Biochemist: The target is archaeal ribonuclease P protein component 2: MSINRLLPTMEIRERYIVFKIISDKNYSLEDTVKTIWSSILQLFGEVGSSEFHIWIPANLYNENTNTGIIRCSHDYVQQVRAAIALIRNIDHEPLIFKTLGVTGTMRSAKDKFLTVK

The starting nanobody, numbered sequentially, is: QVQLVESGGGSVQAGGSLRLSCAASGSTSSLWNMGWFRQAPGKEREGVAALRIRSGTTYYADSVKGRFTVSLDNAKNTVYLQMNSLKPEDTALYYCAATLQLLYRWDYPEEYYYWGQGTQVTVSA

Folding the sequences together gives this model.
Amino acid sequence: MSINRLLPTMEIRERYIVFKIISDKNYSLEDTVKTIWSSILQLFGEVGSSEFHIWIPANLYNENTNTGIIRCSHDYVQQVRAAIALIRNIDHEPLIFKTLGVTGTMRSAKDKFLTVK
Amino acid sequence: QVQLVESGGGSVQAGGSLRLSCAASGSTSSLWNMGWFRQAPGKEREGVAALRIRSGTTYYADSVKGRFTVSLDNAKNTVYLQMNSLKPEDTALYYCAATLQLLYRWDYPEEYYYWGQGTQVTVSA
Repeated sequence: MSINRLLPTMEIRERYIVFKIISDKNYSLEDTVKTIWSSILQLFGEVGSSEFHIWIPANLYNENTNTGIIRCSHDYVQQVRAAIALIRNIDHEPLIFKTLGVTGTMRSAKDKFLTVK
Repeated sequence: QVQLVESGGGSVQAGGSLRLSCAASGSTSSLWNMGWFRQAPGKEREGVAALRIRSGTTYYADSVKGRFTVSLDNAKNTVYLQMNSLKPEDTALYYCAATLQLLYRWDYPEEYYYWGQGTQVTVSA
């Protein structure tokens, strides 16, 4: 079997959710990652969320602009977006997670949403 | 902040054994996973082994399965890599790494937020 004939279900199709935290304050990577994961686990549990294939790249989170990327499986984009939309605060400070866009590649996420300052 | 310090590297003849240690300090309660990567001269950094802290689930590269064992001492916040039946191909700078989130791709360096400075392992023929 040639490599070109791999079954589609054996390949992971990923999406990149670009987010911004709208707030009067800036938030560290650690607090942001903990808060995102807390919401995901609260809504979907560890078993459910294990299928989402979530990764929050540390090197692409910008504490000065509160912007970052969540990678997930294409099947679960709306669940992840719902989870971050339900977050109302970090440490009792009100905020909103806004999805700036969703892309099919990391390069597109960076080029379209993170390089414009 | 978390600091990672590797130790236990050195030189050994092929077929020998070494045990690497990685001590974590700082705000270690936020860590979810720890792992080992290696980089030989002129090559890309590659994943060797990883461990989920809470469940004890382990992951290994195919090239080291059956020879290497990753383990955790929770009381000391220390991850070990027991390396047996060492081959010259195992010669590399070995790095400890840790992350704040569940691993999806345990062997992707981009998933790891904290890194040690590395410890050299040299296996002579």

Structural biologist: All structures and binding outcomes here are computed, not measured.

Biochemist: What does tyrosine in place of the nanobody's Ser30, in CDR1, do?

Structural biologist: Predicted binding is essentially unchanged. Serine grazes the target's Lys34, while tyrosine lies against its Glu30 and Lys34 and hydrogen-bonds to Asp31. These additions bring no clear gain, so serine stays.

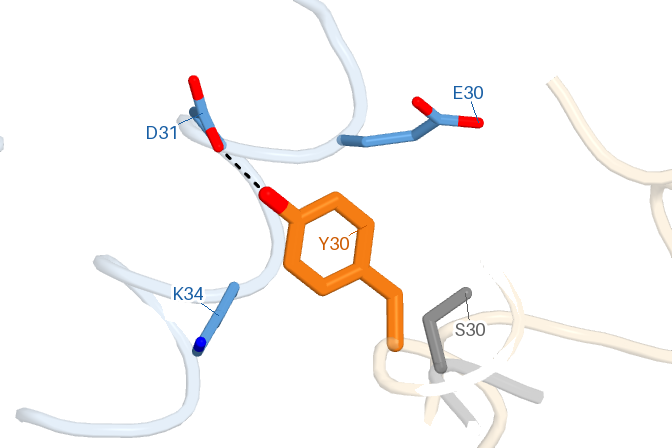
Tyrosine (orange) in place of Ser30 (gray), with target Glu30, Asp31 and Lys34 (blue). Here and below, any dashes link polar atoms that lie close in one sampled model; the text counts only contacts that most of the models share.

Biochemist: And in CDR3, isoleucine in place of Leu100 with aspartate in place of Tyr113?

Structural biologist: The variant scores about level and is set aside. Isoleucine extends leucine's contact with target Glu30 to Leu29 and Val33, while aspartate loses tyrosine's packing on Leu29 and only brushes Ala58. The effects may cancel.

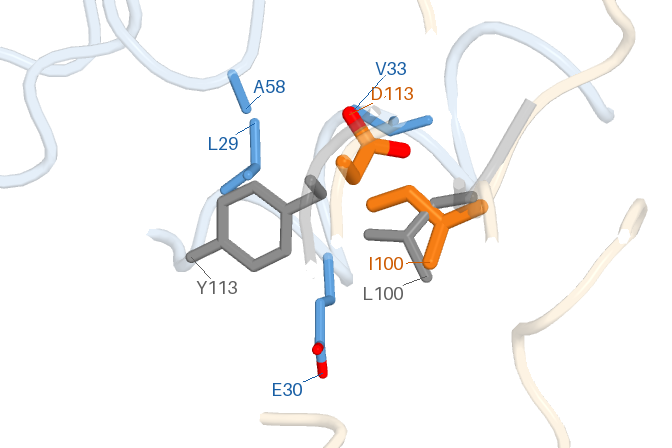
Ile100 and Asp113, with target Leu29, Glu30, Val33 and Ala58.

Biochemist: Asparagine in place of Ser30?

Structural biologist: Predicted binding is again unchanged, and serine remains. Asparagine only skims the target's Glu30 and Lys34, and new hydrogen bonds from binder Gln1 and Ser27 to Glu30 yield no net benefit.

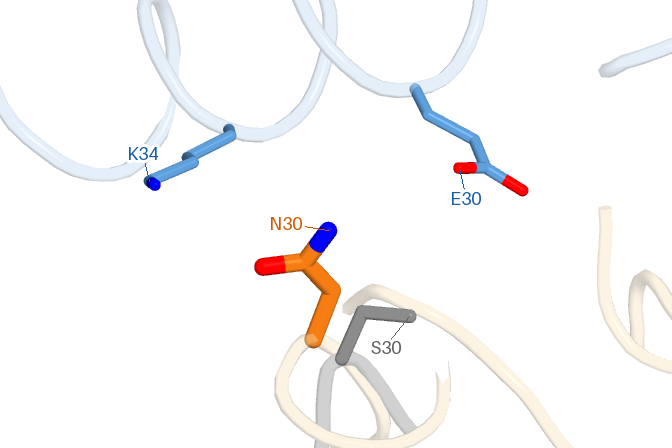
Asparagine in place of Ser30, near target Glu30 and Lys34.

Biochemist: How about arginine in place of CDR1's Trp32, with isoleucine in place of CDR3's Glu111?

Structural biologist: Predicted binding is improved, making this the working design. Both sites actually loosen: position 32 goes from packing on target Leu41 to grazing it, Trp37 and Ser38, while 111 loses its Arg71 salt bridge and most contact with Trp55. However, binder Leu100 now reaches Val33 and Tyr104 hydrogen-bonds to Arg71, which may compensate. Neither edit can be credited alone.

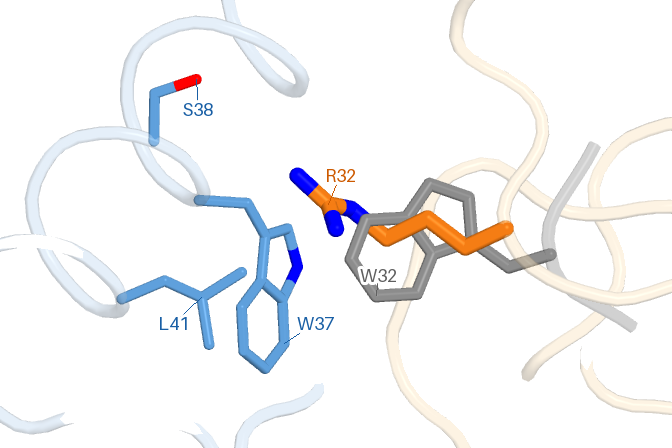
Arginine in place of Trp32, with target Trp37, Ser38 and Leu41.

Biochemist: On that background, tyrosine in place of Ser30?

Structural biologist: It scores about the same as the working design and isn't kept. Tyrosine turns serine's glancing contact with target Lys34 into packing and a hydrogen bond, apparently worth little.

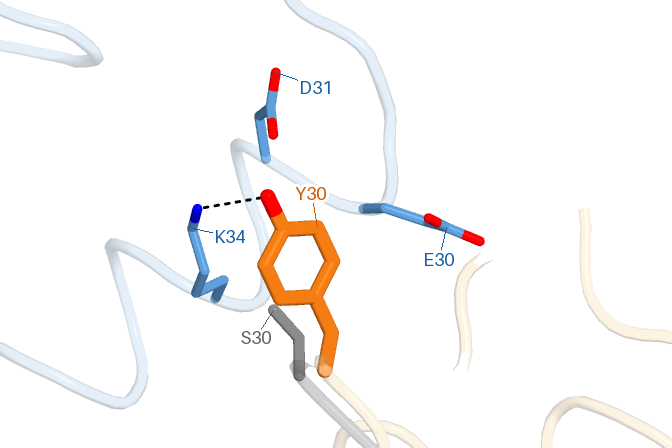
Tyrosine in place of Ser30, beside target Glu30, Asp31 and Lys34.

Biochemist: Glutamate in place of Leu102, in CDR3?

Structural biologist: This scores above the working design and replaces it. Leucine rests on the target's Trp37 and Glu46; glutamate lies along Trp37 and Leu41, and binder Arg32 gains a hydrogen bond to Ser38. Those gains may outweigh placing a negative charge near Glu46, which should be unfavorable.

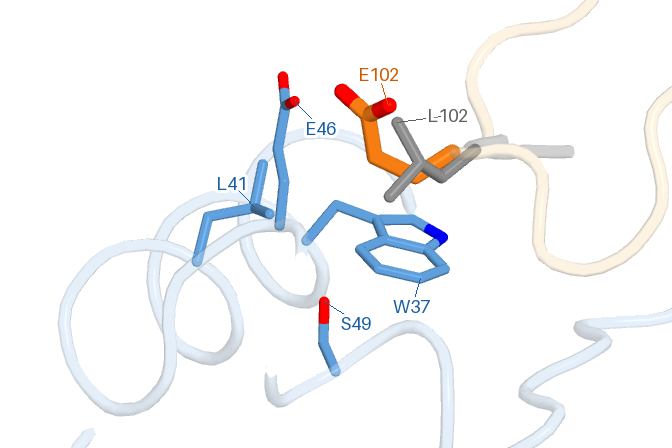
Glutamate in place of Leu102, with target Trp37, Leu41, Glu46 and Ser49.

Biochemist: Glutamine in place of Arg52, in CDR2?

Structural biologist: Predicted binding is reduced, so arginine stays. Both residues make only marginal contact with target Glu46, but arginine's charge may attract it at a distance or offset the binder's Glu102.

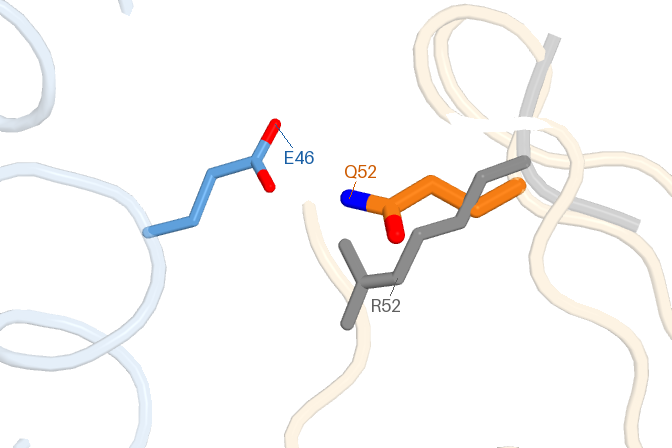
Glutamine in place of Arg52, near target Glu46.

Biochemist: What about glycine in place of Ser27 with tyrosine in place of Ser30, both in CDR1?

Structural biologist: Predicted binding is improved, and both edits carry forward. Binder positions 27 and 1 lose their hydrogen bonds to target Glu30, while tyrosine, where serine hardly reached Lys34, covers Glu30, Asp31 and Lys34 and hydrogen-bonds to Asp31. Tyrosine alone was neutral earlier, so glycine's flexibility may help it settle, though glycine isn't tested separately.

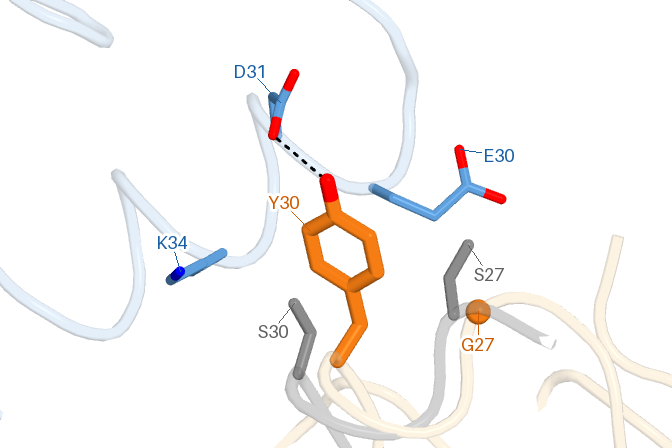
Gly27 and Tyr30, with target Glu30, Asp31 and Lys34.

Biochemist: In CDR3, lysine in place of Tyr104 and aspartate in place of Ile111?

Structural biologist: The pair scores far below the working design and is dropped. No reliable bound arrangement emerges. Tyr104 had packed on target His53 and Ile54 and hydrogen-bonded to Arg71, which could repel lysine; Ile111 had merely brushed Trp55. Either edit could be responsible.

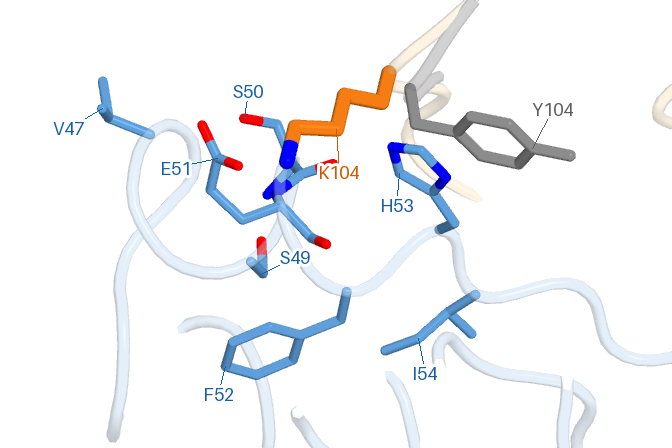
Lysine in place of Tyr104, laid onto the earlier pose, with target Val47 and Ser49 through Ile54.

Biochemist: Glutamate in place of Leu100, plus proline in place of Glu102?

Structural biologist: Predicted binding is greatly reduced, with no dependable pose, so neither stays. Leu100 had rested on target Glu30 and Val33, an awkward setting for an acid. Proline may distort the loop where Glu102 met Trp37 and Leu41.

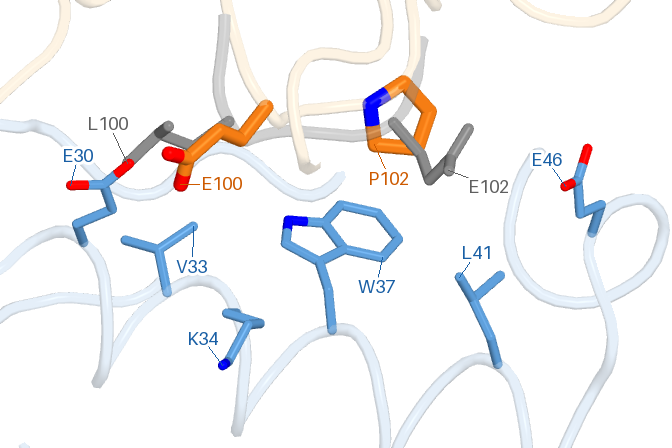
Glu100 and Pro102, with target Glu30, Val33, Lys34, Trp37, Leu41 and Glu46.

Biochemist: Asparagine in place of Tyr30, with tyrosine in place of CDR3's Gln101?

Structural biologist: This scores far below and is discarded. The complex can't be placed with confidence. Tyr30 had covered target Glu30, Asp31 and Lys34, while Gln101 had nestled against Trp37, Trp55 and Ile56, hydrogen-bonding to Ile56's backbone. A ring may not fit there, but the edits aren't separated.

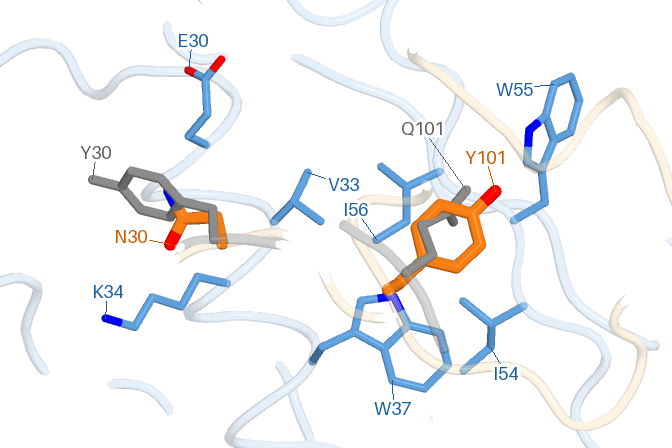
Tyr101 and Asn30, laid onto the earlier pose, with target residues including Lys34, Trp37, Trp55 and Ile56.

Biochemist: Arginine in place of Tyr30?

Structural biologist: Predicted binding is sharply reduced, and tyrosine stays. Arginine keeps the packing on target Glu30 and Lys34 and turns the Asp31 hydrogen bond into a salt bridge. Yet binder Glu110 loses its salt bridge to Arg71. That, or repulsion from Lys34, might contribute, though the contacts don't fully explain the drop.

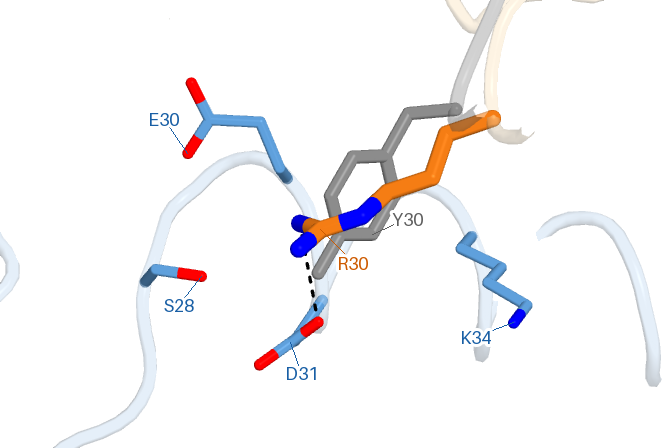
Arginine in place of Tyr30, with target Ser28, Glu30, Asp31 and Lys34.

Biochemist: Methionine in place of Glu102 and valine in place of Glu110, both in CDR3?

Structural biologist: The variant scores well below the working design, which stands. Methionine keeps contact with target Trp37 and Leu41 and removes the like charge beside Glu46. Valine retains the packing and backbone hydrogen bond to Trp55 but cannot pair with Arg71, a plausible though unisolated cause.

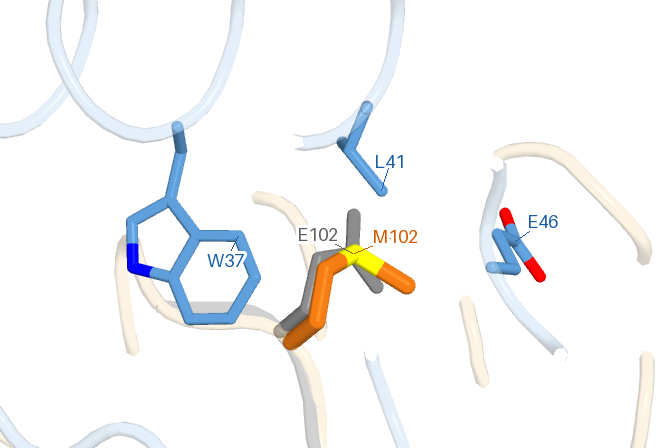
Methionine in place of Glu102, with target Trp37, Leu41 and Glu46.

Biochemist: Isoleucine in place of Gln101?

Structural biologist: Predicted binding is greatly reduced, so glutamine remains. Isoleucine keeps only target Trp37, losing Trp55, Ile56 and the backbone hydrogen bond, and binder Tyr30 and Glu102 lose contacts too. The site seems to need glutamine's reach and polar amide.

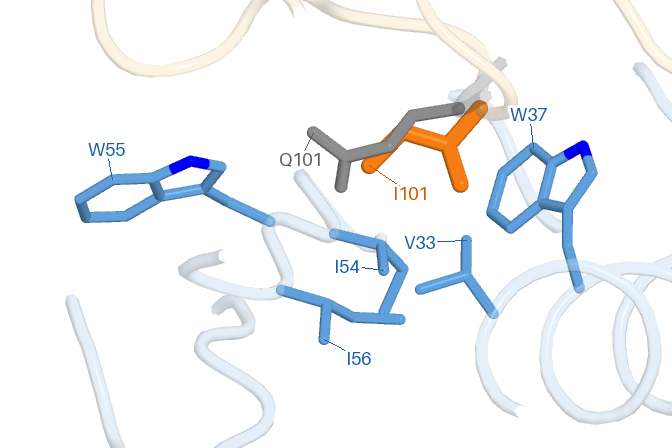
Isoleucine in place of Gln101, with target Val33, Trp37, Ile54, Trp55 and Ile56.

Biochemist: Leucine in place of Ile111?

Structural biologist: Predicted binding is improved, and leucine joins the working design. It packs on target Trp55, which isoleucine only grazed, perhaps because it branches farther from the backbone. Binder Leu100 also gains Leu29 and Gln101 hydrogen-bonds to Ile54's backbone, although some neighboring packing is lost.

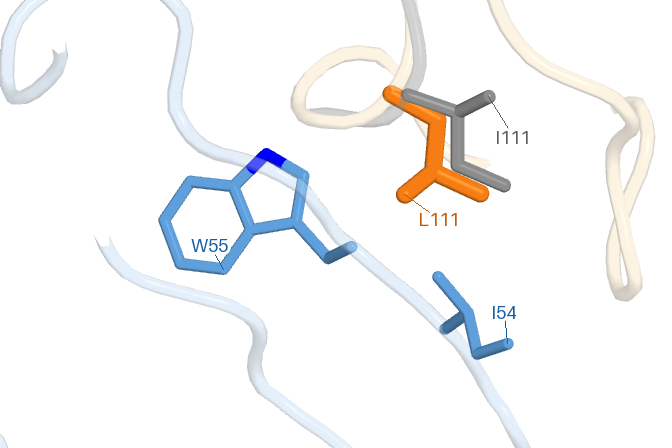
Leucine in place of Ile111, with target Ile54 and Trp55.

Biochemist: Phenylalanine in place of Leu100, with arginine in place of Tyr113?

Structural biologist: Together they score far below the working design and aren't adopted. Phenylalanine keeps leucine's target partners, Leu29, Glu30 and Val33. Arginine retains Ala58 but loses tyrosine's packing on Leu29 and its hydrogen bond to Ile56's backbone.

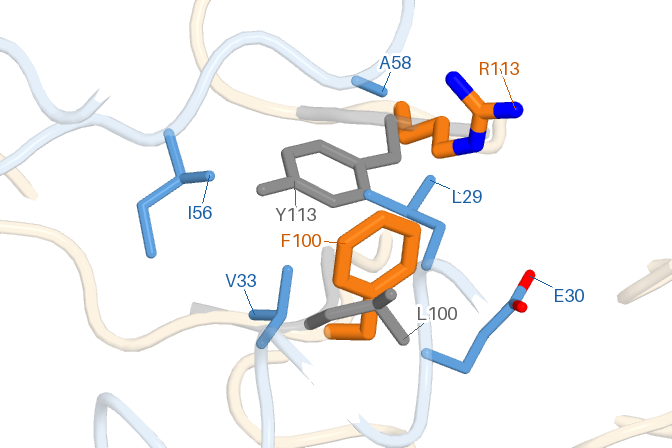
Phe100 and Arg113, with target Leu29, Glu30, Val33, Ile56 and Ala58.

Biochemist: And arginine in place of Tyr113 alone?

Structural biologist: Predicted binding is greatly reduced here too, so this edit suffices for the fall, and tyrosine stays. The same contacts vanish, and in both variants binder Gln101 and Glu110 lose hydrogen bonds to target Ile54 and Trp55. Aspartate was tolerated in an earlier pair, so the trouble may be arginine's length or positive charge rather than just the missing ring.

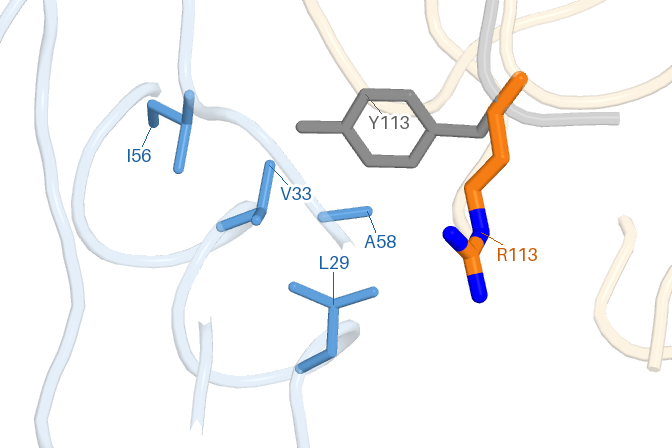
Arginine in place of Tyr113, with target Leu29, Val33, Ile56 and Ala58.

Biochemist: Asparagine in place of Leu100, with leucine in place of Glu102?

Structural biologist: That scores far below and isn't kept. Asparagine holds target Val33 but loses Leu29 and Glu30, while leucine trades Leu41 for Glu46 and keeps Trp37. Binder Arg52 gains a salt bridge to Glu46, but Glu110 loses its bridge to Arg71. Reversing the helpful edit at 102 and making 100 polar could both contribute.

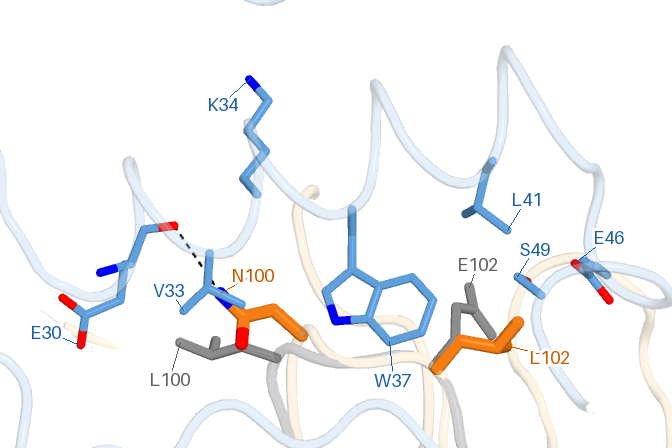
Asn100 and Leu102, with target residues including Val33, Trp37, Leu41 and Glu46.

Biochemist: Which design comes out best overall?

Structural biologist: The one carrying Gly27, Tyr30, Arg32, Glu102 and Leu111, whose predicted binding is greatly improved over the start, with a confidently modelled interface: QVQLVESGGGSVQAGGSLRLSCAASGGTSYLRNMGWFRQAPGKEREGVAALRIRSGTTYYADSVKGRFTVSLDNAKNTVYLQMNSLKPEDTALYYCAATLQELYRWDYPELYYYWGQGTQVTVSA

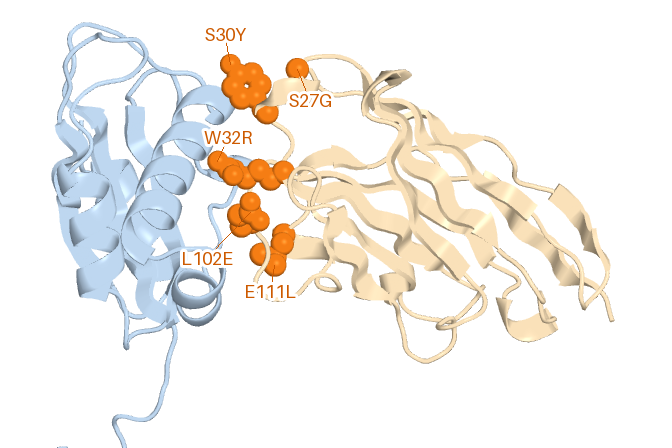
The final complex, target pale blue and binder pale orange, with side chains that differ from the start as orange spheres.

Biochemist: So what does this target want from a binder?

Structural biologist: The predictions favor an interface carried mainly by CDR3. They favor a hydrophobic residue at 100 against the target's Leu29 and Val33, glutamine at 101 bonding to the Ile54 and Ile56 backbone, glutamate at 102 along Trp37 and Leu41, and leucine at 111 on Trp55. They also support keeping Tyr104 and Glu110 by Arg71, though neither is edited alone, and Tyr113 by Leu29 and Ala58. Outside CDR3, they favor Tyr30 paired with Gly27, and retaining Arg52.

They argue against arginine at 30 or 113, isoleucine at 101 and, less certainly, polar residues at 100 or proline at 102. Extra contacts, even a salt bridge, don't guarantee improved predicted binding.